Student: The target is rubrerythrin from Thermodesulfobacteriota. Its site combines a helical face bearing acidic and aromatic residues with two loops, one near the C-terminus.

The target sequence is: MDSREIFLEAIHYEKKVRDLYFSAVEKVDDKRGKALFQTLGDDEQSHIDFLEYSLEVLQSEGVIDVTKLNTPIPAREKIEEQIQTMSAEIPEKMLGDVKRLLDAALKLEIETSNYYKKASENAEGRIKEVLEKFLEIENRHIDIVQIELDHAQKSGHWFNFMEISMEVE

The starting 75-residue minibinder is: MLEELERDYEVLKRKFDELVERYQRKIERLRKSGDPDAAEFYKELYSLMLRSQRSQLDFAEEIIERRKRREREAR

The predicted pose of the binder on its target:
Amino acid sequence: MDSREIFLEAIHYEKKVRDLYFSAVEKVDDKRGKALFQTLGDDEQSHIDFLEYSLEVLQSEGVIDVTKLNTPIPAREKIEEQIQTMSAEIPEKMLGDVKRLLDAALKLEIETSNYYKKASENAEGRIKEVLEKFLEIENRHIDIVQIELDHAQKSGHWFNFMEISMEVE
Amino acid sequence: MLEELERDYEVLKRKFDELVERYQRKIERLRKSGDPDAAEFYKELYSLMLRSQRSQLDFAEEIIERRKRREREAR
Repeated sequence: MDSREIFLEAIHYEKKVRDLYFSAVEKVDDKRGKALFQTLGDDEQSHIDFLEYSLEVLQSEGVIDVTKLNTPIPAREKIEEQIQTMSAEIPEKMLGDVKRLLDAALKLEIETSNYYKKASENAEGRIKEVLEKFLEIENRHIDIVQIELDHAQKSGHWFNFMEISMEVE
Repeated sequence: MLEELERDYEVLKRKFDELVERYQRKIERLRKSGDPDAAEFYKELYSLMLRSQRSQLDFAEEIIERRKRREREAR
């Protein structure tokens, strides 16, 4: 696949995951869950925005600036430092839905990560660098979703790392 | 449309500037509360969030600039 086809296919994957997260925001009747899924959905939208920027750069034969690709999702190690102080109860009536949404999200994130892994193995230069950065970010998504799923299954709690007031507006 | 992109960019820029000030105030409150571990965690989290949102502004700027250049060259 050429670089344009690689990025268009990536956009396809990112939109599927984004739509799941935005749908989850509407389905979960709990502010903490809404904040989690909104943050993840917004990050997927930022991936789409970066991929569209990359397509614009390639159209003009420019060089993609990988430093513009960033994520608000902390690394696993940072999360683990604070996990006990940020735990919050999931309302019992939502627990089943939350588990189902997290499980679906995990499956889609793994599919997306696998795409980036395979695409990066067959790419070179700047394109490979971009795909490897996406792979790193999607693996952070996998980590946080897995942590949340485990926490929901074991104790019925969120890892509540996002402040609601930062998500408003 | 290029004009719509520019308008959306200005809205996003204004919201970004407001968030910078809001995050800084929240960090200061956490430091005053005497919980330095929480303050440090949120400082790093907010930094990640601002950098990500700054990148979205930069994408919009780059797309707008490149489309303006293409329109000039197509004439």

How do they meet?

Tutor: The binder's second helix runs from the target's loops, around Pro72 and Phe161, to its Tyr53 and Glu56. All structures and binding outcomes here are computed predictions, untested by experiment.

Student: What does Arg22→Tyr do in the binder's first helix?

Tutor: It is predicted to destabilize the complex. Arg22 only grazes the target's Val168 and Glu169, so its contacts hardly explain the loss. The mutant cannot be placed reliably and is dropped.

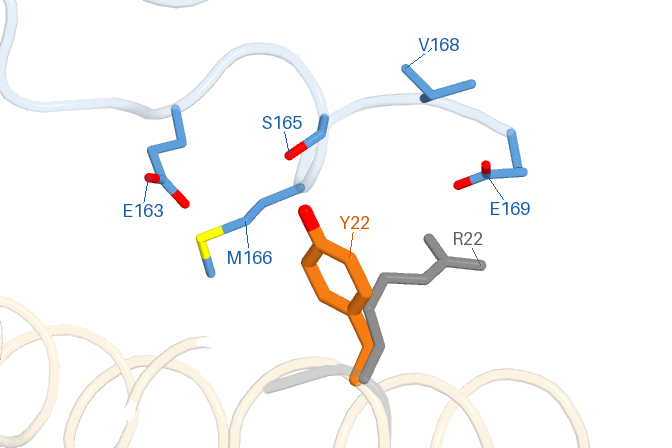
Arg22→Tyr overlaid on the earlier pose, with the old side chain gray, the new one orange, and target residues including Val168 and Glu169 blue. Here and below, any dashes link polar atoms that lie close in one sampled model; the description keeps to bonds found in a majority of the models.

Student: And Leu45→Ile, in the second helix?

Tutor: Predicted binding is about the same. Leucine rests against the target's Pro74 and Phe161, while isoleucine keeps only Pro74, apparently at little cost. Leu45 stays.

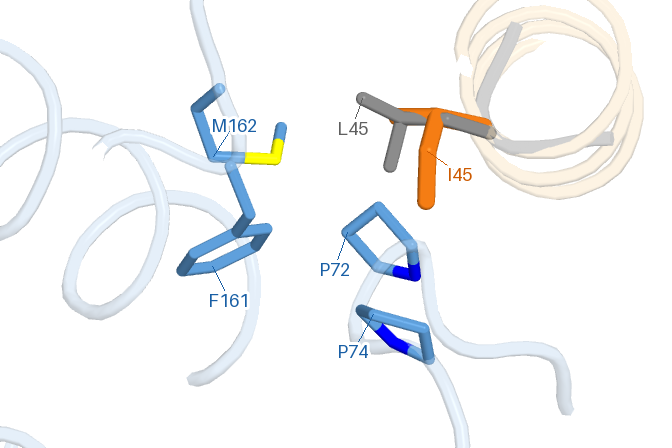
Leu45→Ile beside target Pro72, Pro74, Phe161 and Met162.

Student: What about Asp58→Trp/Arg66→Val/Arg70→Tyr?

Tutor: This mutant is predicted to bind worse. In the running best, Asp58 touches target Lys68, Arg66 meets target Glu56 and Val57 and hydrogen-bonds to Ser60, and Arg70 forms a salt bridge with Glu56. The mutant has no dependable pose and is discarded. Removing positive charges near Glu56 may hurt, but no replacement can be blamed individually.

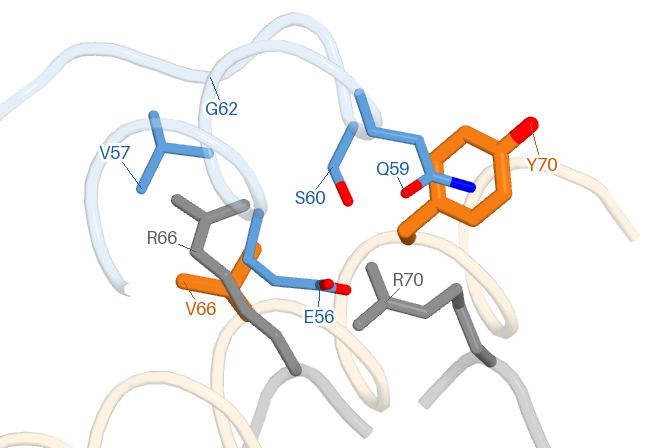
Arg66→Val/Arg70→Tyr near target Glu56, Val57 and Ser60.

Student: How does Leu48→Tyr fare?

Tutor: It brings a large predicted loss, so leucine remains. Leu48 lies against Pro72 and Pro74 in the target's loop. The mutant's placement is uncertain, but a bulky ring with a polar tip may fit those prolines poorly.

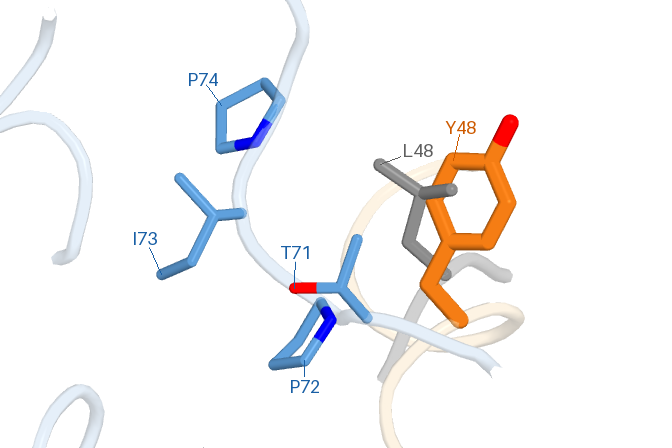
Leu48→Tyr with target Thr71, Pro72, Ile73 and Pro74.

Student: And Leu48→Met/Arg51→Tyr?

Tutor: Predicted binding is weaker, and neither is kept. The pair alters both the leucine on those prolines and an arginine that hydrogen-bonds to target Asn70. No clear pose emerges, and either replacement could be responsible.

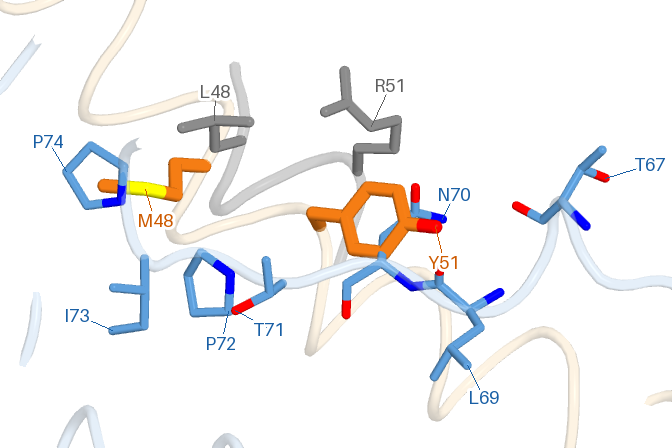
Leu48→Met/Arg51→Tyr overlaid on the earlier pose, near target Asn70, Pro72 and Pro74.

Student: What happens with Tyr46→Asn?

Tutor: Predicted binding hardly moves, so Tyr46 stays. It only brushes target Met166, and asparagine finds no lasting partner. Elsewhere, binder Tyr23 gains contact with target Ile164 while binder Met49 loses target Met162, perhaps an even trade.

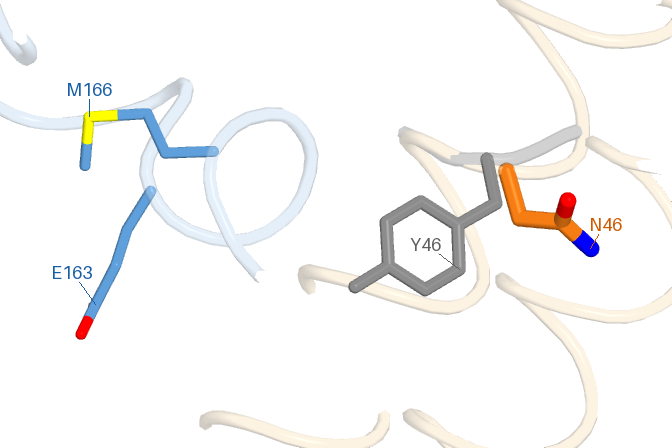
Tyr46→Asn beside target Glu163 and Met166.

Student: What does Glu62→Leu do?

Tutor: It is predicted to destabilize the complex greatly and is rejected. Glu62 lies against target Tyr53. Leucine might seem a natural partner for that ring, yet the mutant has no trustworthy pose, suggesting that glutamate supplies more than packing.

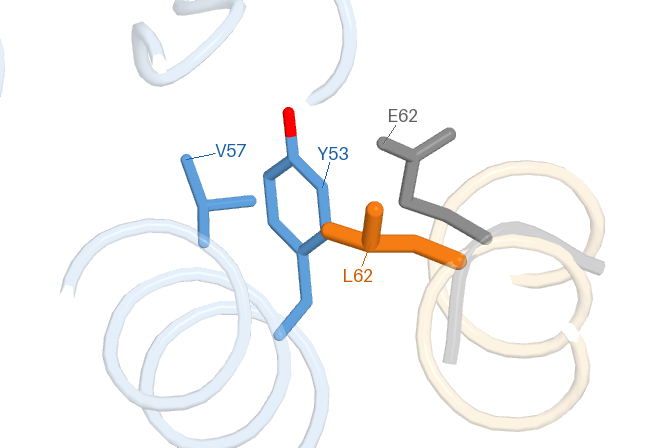
Glu62→Leu overlaid on the earlier pose, with target Tyr53 and Val57.

Student: And Glu62→Gln?

Tutor: This is also predicted to bind worse, though the drop is smaller. Glutamine keeps glutamate's approximate shape and some polarity, but again the binder's placement is unresolved. Both mutants suggest that the charge matters, which the Tyr53 contact alone does not explain. Glu62 stays.

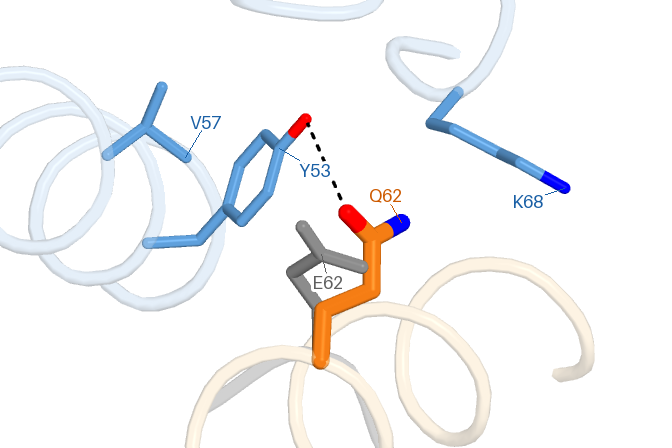
Glu62→Gln with target Tyr53, Val57 and Lys68.

Student: How about Tyr42→Gln/Ser52→Gln?

Tutor: The pair is predicted to stabilize the complex and becomes the running best. Tyr42 leans on target Glu163, whereas Gln42 hydrogen-bonds to the backbone of target Phe161. Ser52 sits against the target's Asn70, Thr71 and Pro72; the longer Gln52 keeps Pro72 and reaches Asp43 and Ser46 with hydrogen bonds. These bonds may outweigh two lost contacts, binder Leu48 with Pro74 and binder Arg51's hydrogen bond to Asn70, though the credit cannot be divided.

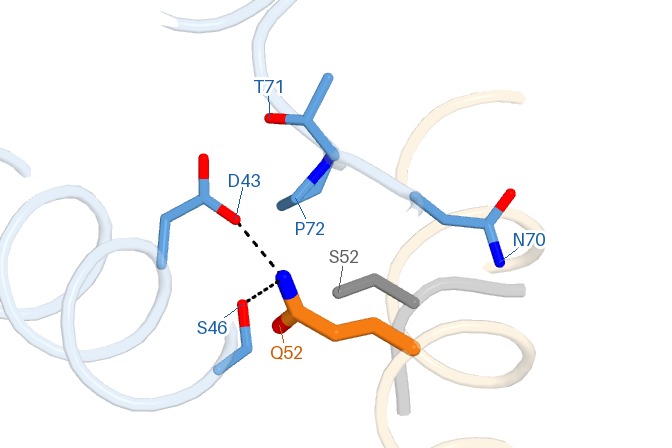
Ser52→Gln among target Asp43, Ser46, Asn70 and Pro72.

Student: On that background, what does Arg22→Gln/Lys26→Val/Leu57→Met do?

Tutor: Predicted binding is stronger, and all three carry forward. In the first helix, Lys26 hydrogen-bonds to the target backbone at Ser165 and Met166, while Val26 instead nestles against Glu163 and Ile164. Binder Arg29 gains a salt bridge to Glu163 and a hydrogen bond to Ile164's backbone. Position 22 only skims the target and 57 has no stable contact, before or after. A better fit around Val26 is therefore plausible, but it is not tested alone.

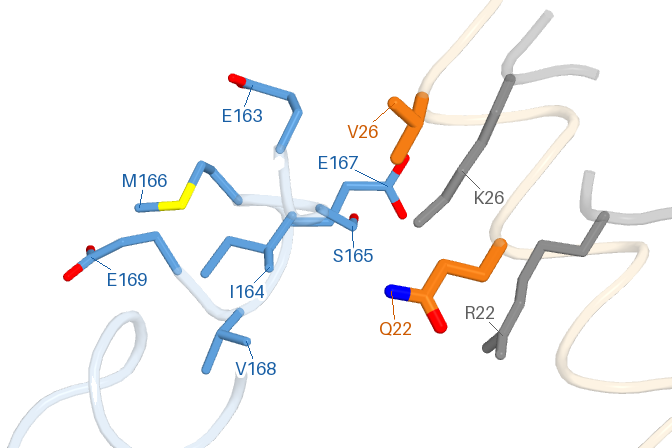
Arg22→Gln/Lys26→Val along the target segment from Glu163 to Glu169.

Student: And Glu44→Phe/Leu48→Val/Ile63→Leu?

Tutor: The mutant is predicted to bind far worse and is set aside. In the running best, Glu44 forms a salt bridge with target Lys78, Leu48 touches target Pro72, and Ile63 meets target Tyr53 and Glu56. Losing a charge pair while reshaping two packing residues may be too much, but there is no reliable pose to inspect.

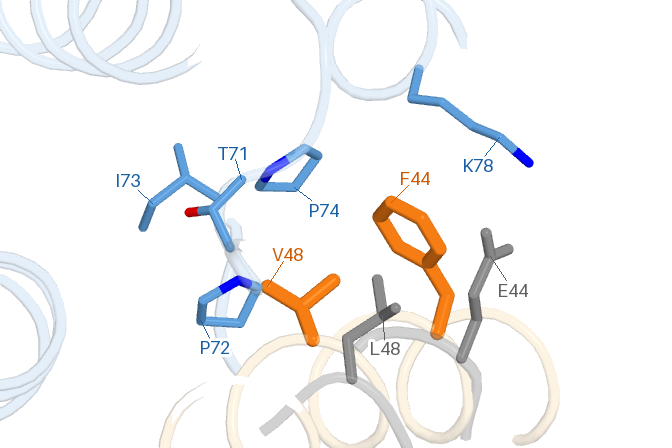
Glu44→Phe/Leu48→Val overlaid on the earlier pose, near target Pro72, Pro74 and Lys78.

Student: What about Arg25→Ala?

Tutor: There is no clear predicted gain or loss. Arginine grazes target Ser165 and Glu167, and alanine still grazes Ser165. The long side chain seems dispensable, though the running best retains it.

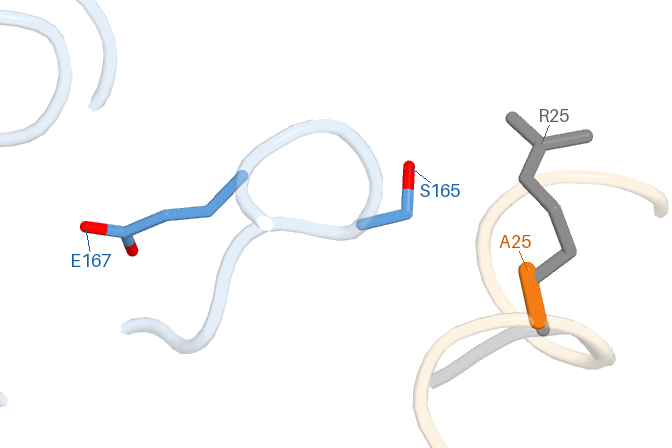
Arg25→Ala beside target Ser165 and Glu167.

Student: How does Gln56→Arg do?

Tutor: It gives a predicted gain and is kept. Gln56 touches target Ser46 and hydrogen-bonds to Asp49. Arginine holds on to Ser46, adds packing against target Gln45 and forms a salt bridge with Asp49. A longer, positive side chain probably suits this acidic helix better than a neutral amide.

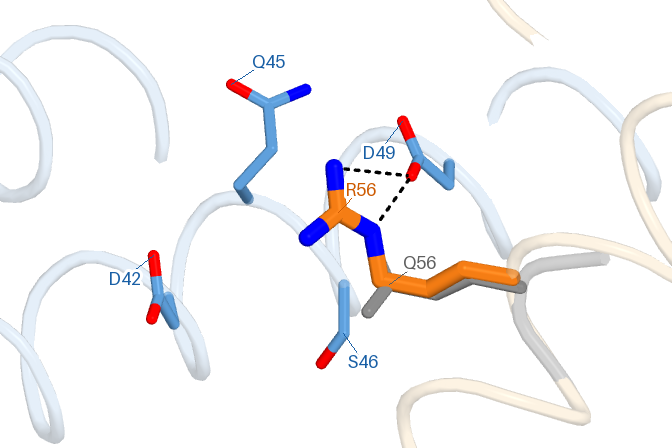
Gln56→Arg with target Asp42, Gln45, Ser46 and Asp49.

Student: And Phe59→Gln/Arg67→His?

Tutor: Predicted binding stays roughly level, so neither is adopted. Phe59 sits among the target's Asp49, Phe50, Tyr53 and Lys68. Glutamine keeps the last three and hydrogen-bonds to the backbones of Phe50 and Lys68. His67 gives up arginine's salt bridge to target Glu56. Among other shifts, binder Arg25 and Gln52 gain hydrogen bonds while binder Arg66 loses contact with Glu56. Gains and losses may cancel, so neither replacement is necessarily neutral alone.

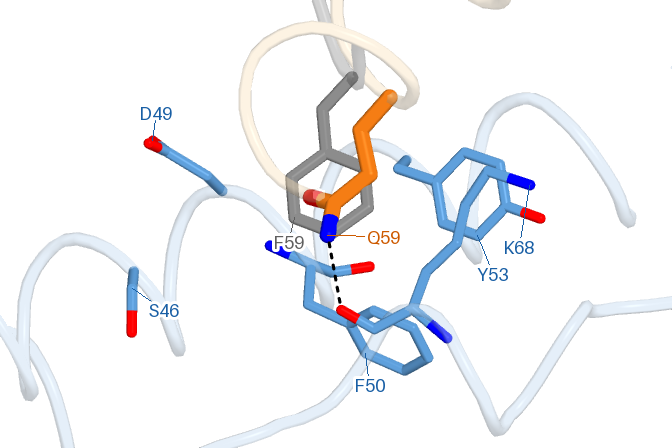
Phe59→Gln among target Asp49, Phe50, Tyr53 and Lys68.

Student: What does Asp8→Tyr do?

Tutor: This mutant is predicted to bind better and becomes the running best. Asp8, in the first helix, has no persistent target contact. Tyrosine reaches target Asp49, lying against it and forming a hydrogen bond, although binder Leu30 loses touch with target Glu163. The benefit may come from exchanging a short acid for a longer hydrogen-bond donor facing a negative charge.

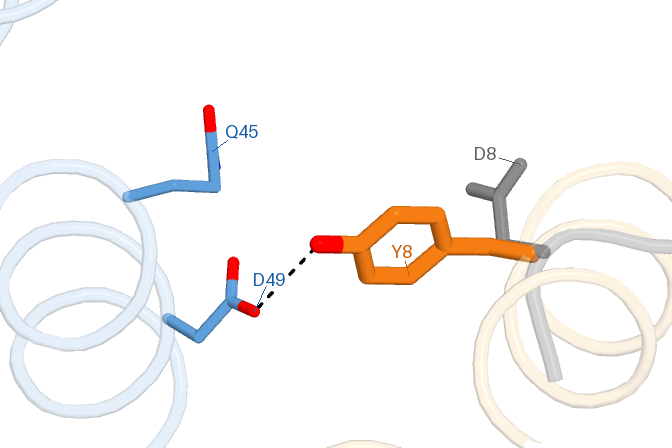
Asp8→Tyr beside target Gln45 and Asp49.

Student: And Asp37→Leu?

Tutor: Predicted binding is essentially unchanged, and Asp37 stays. It only just reaches target Gln82, and leucine makes no lasting contact, so the position appears peripheral.

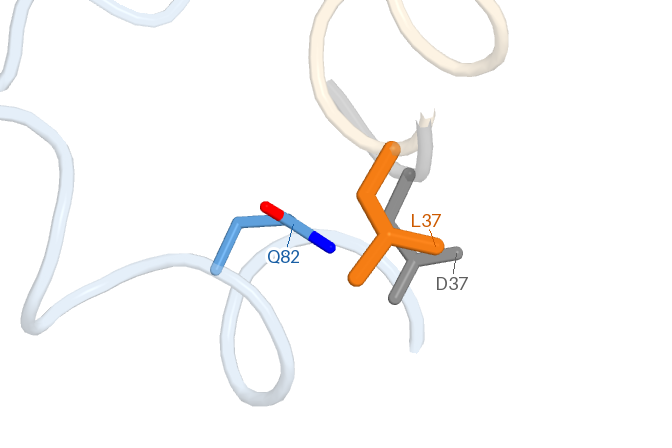
Asp37→Leu near target Gln82.

Student: Which design is best overall?

Tutor: The one carrying Asp8→Tyr/Arg22→Gln/Lys26→Val/Tyr42→Gln/Ser52→Gln/Gln56→Arg/Leu57→Met. It is predicted to bind far better than the start, with a confidently modelled interface.

Its sequence is: MLEELERYYEVLKRKFDELVEQYQRVIERLRKSGDPDAAEFQKELYSLMLRQQRSRMDFAEEIIERRKRREREAR

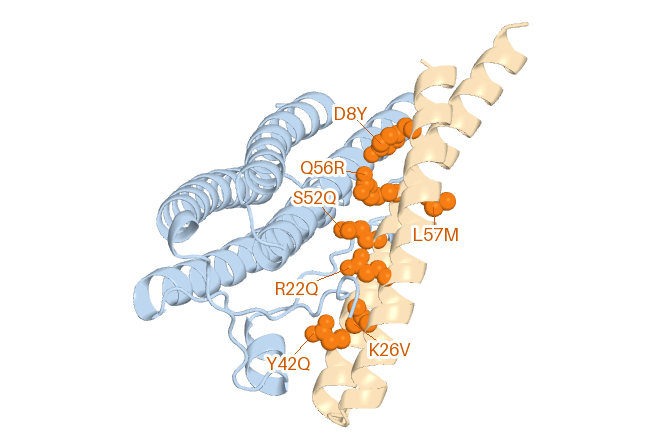
The whole final complex, with the target pale blue, the binder pale orange, and side chains that differ from the start as orange spheres.

Student: So what does this target want from a binder?

Tutor: The predictions favor long hydrogen-bond donors facing its acidic helix. The clearest cases are binder Arg56 and Tyr8, each tested alone and both engaging target Asp49. Binder Gln52 reaches target Asp43 and Ser46, while binder Gln42, Val26 and Arg29 hold the C-terminal loop through backbone hydrogen bonds, compact packing and a salt bridge. Support for these comes only from combined replacements.

Nonpolar binder residues Leu45, Leu48 and Met49 cover target Pro72, and binder Phe59 and Ile63 cover target Tyr53, though glutamine at 59 is tolerated in one pairing. Complementary charges flank them: binder Glu44 meets target Lys78, and binder Arg67 and Arg70 meet target Glu56.

The predictions disfavor tyrosine at binder position 22 or 48, leucine or glutamine in place of Glu62, and the combinations that trade charged contacts at 44, 51, or 58, 66 and 70 for aromatic or nonpolar side chains.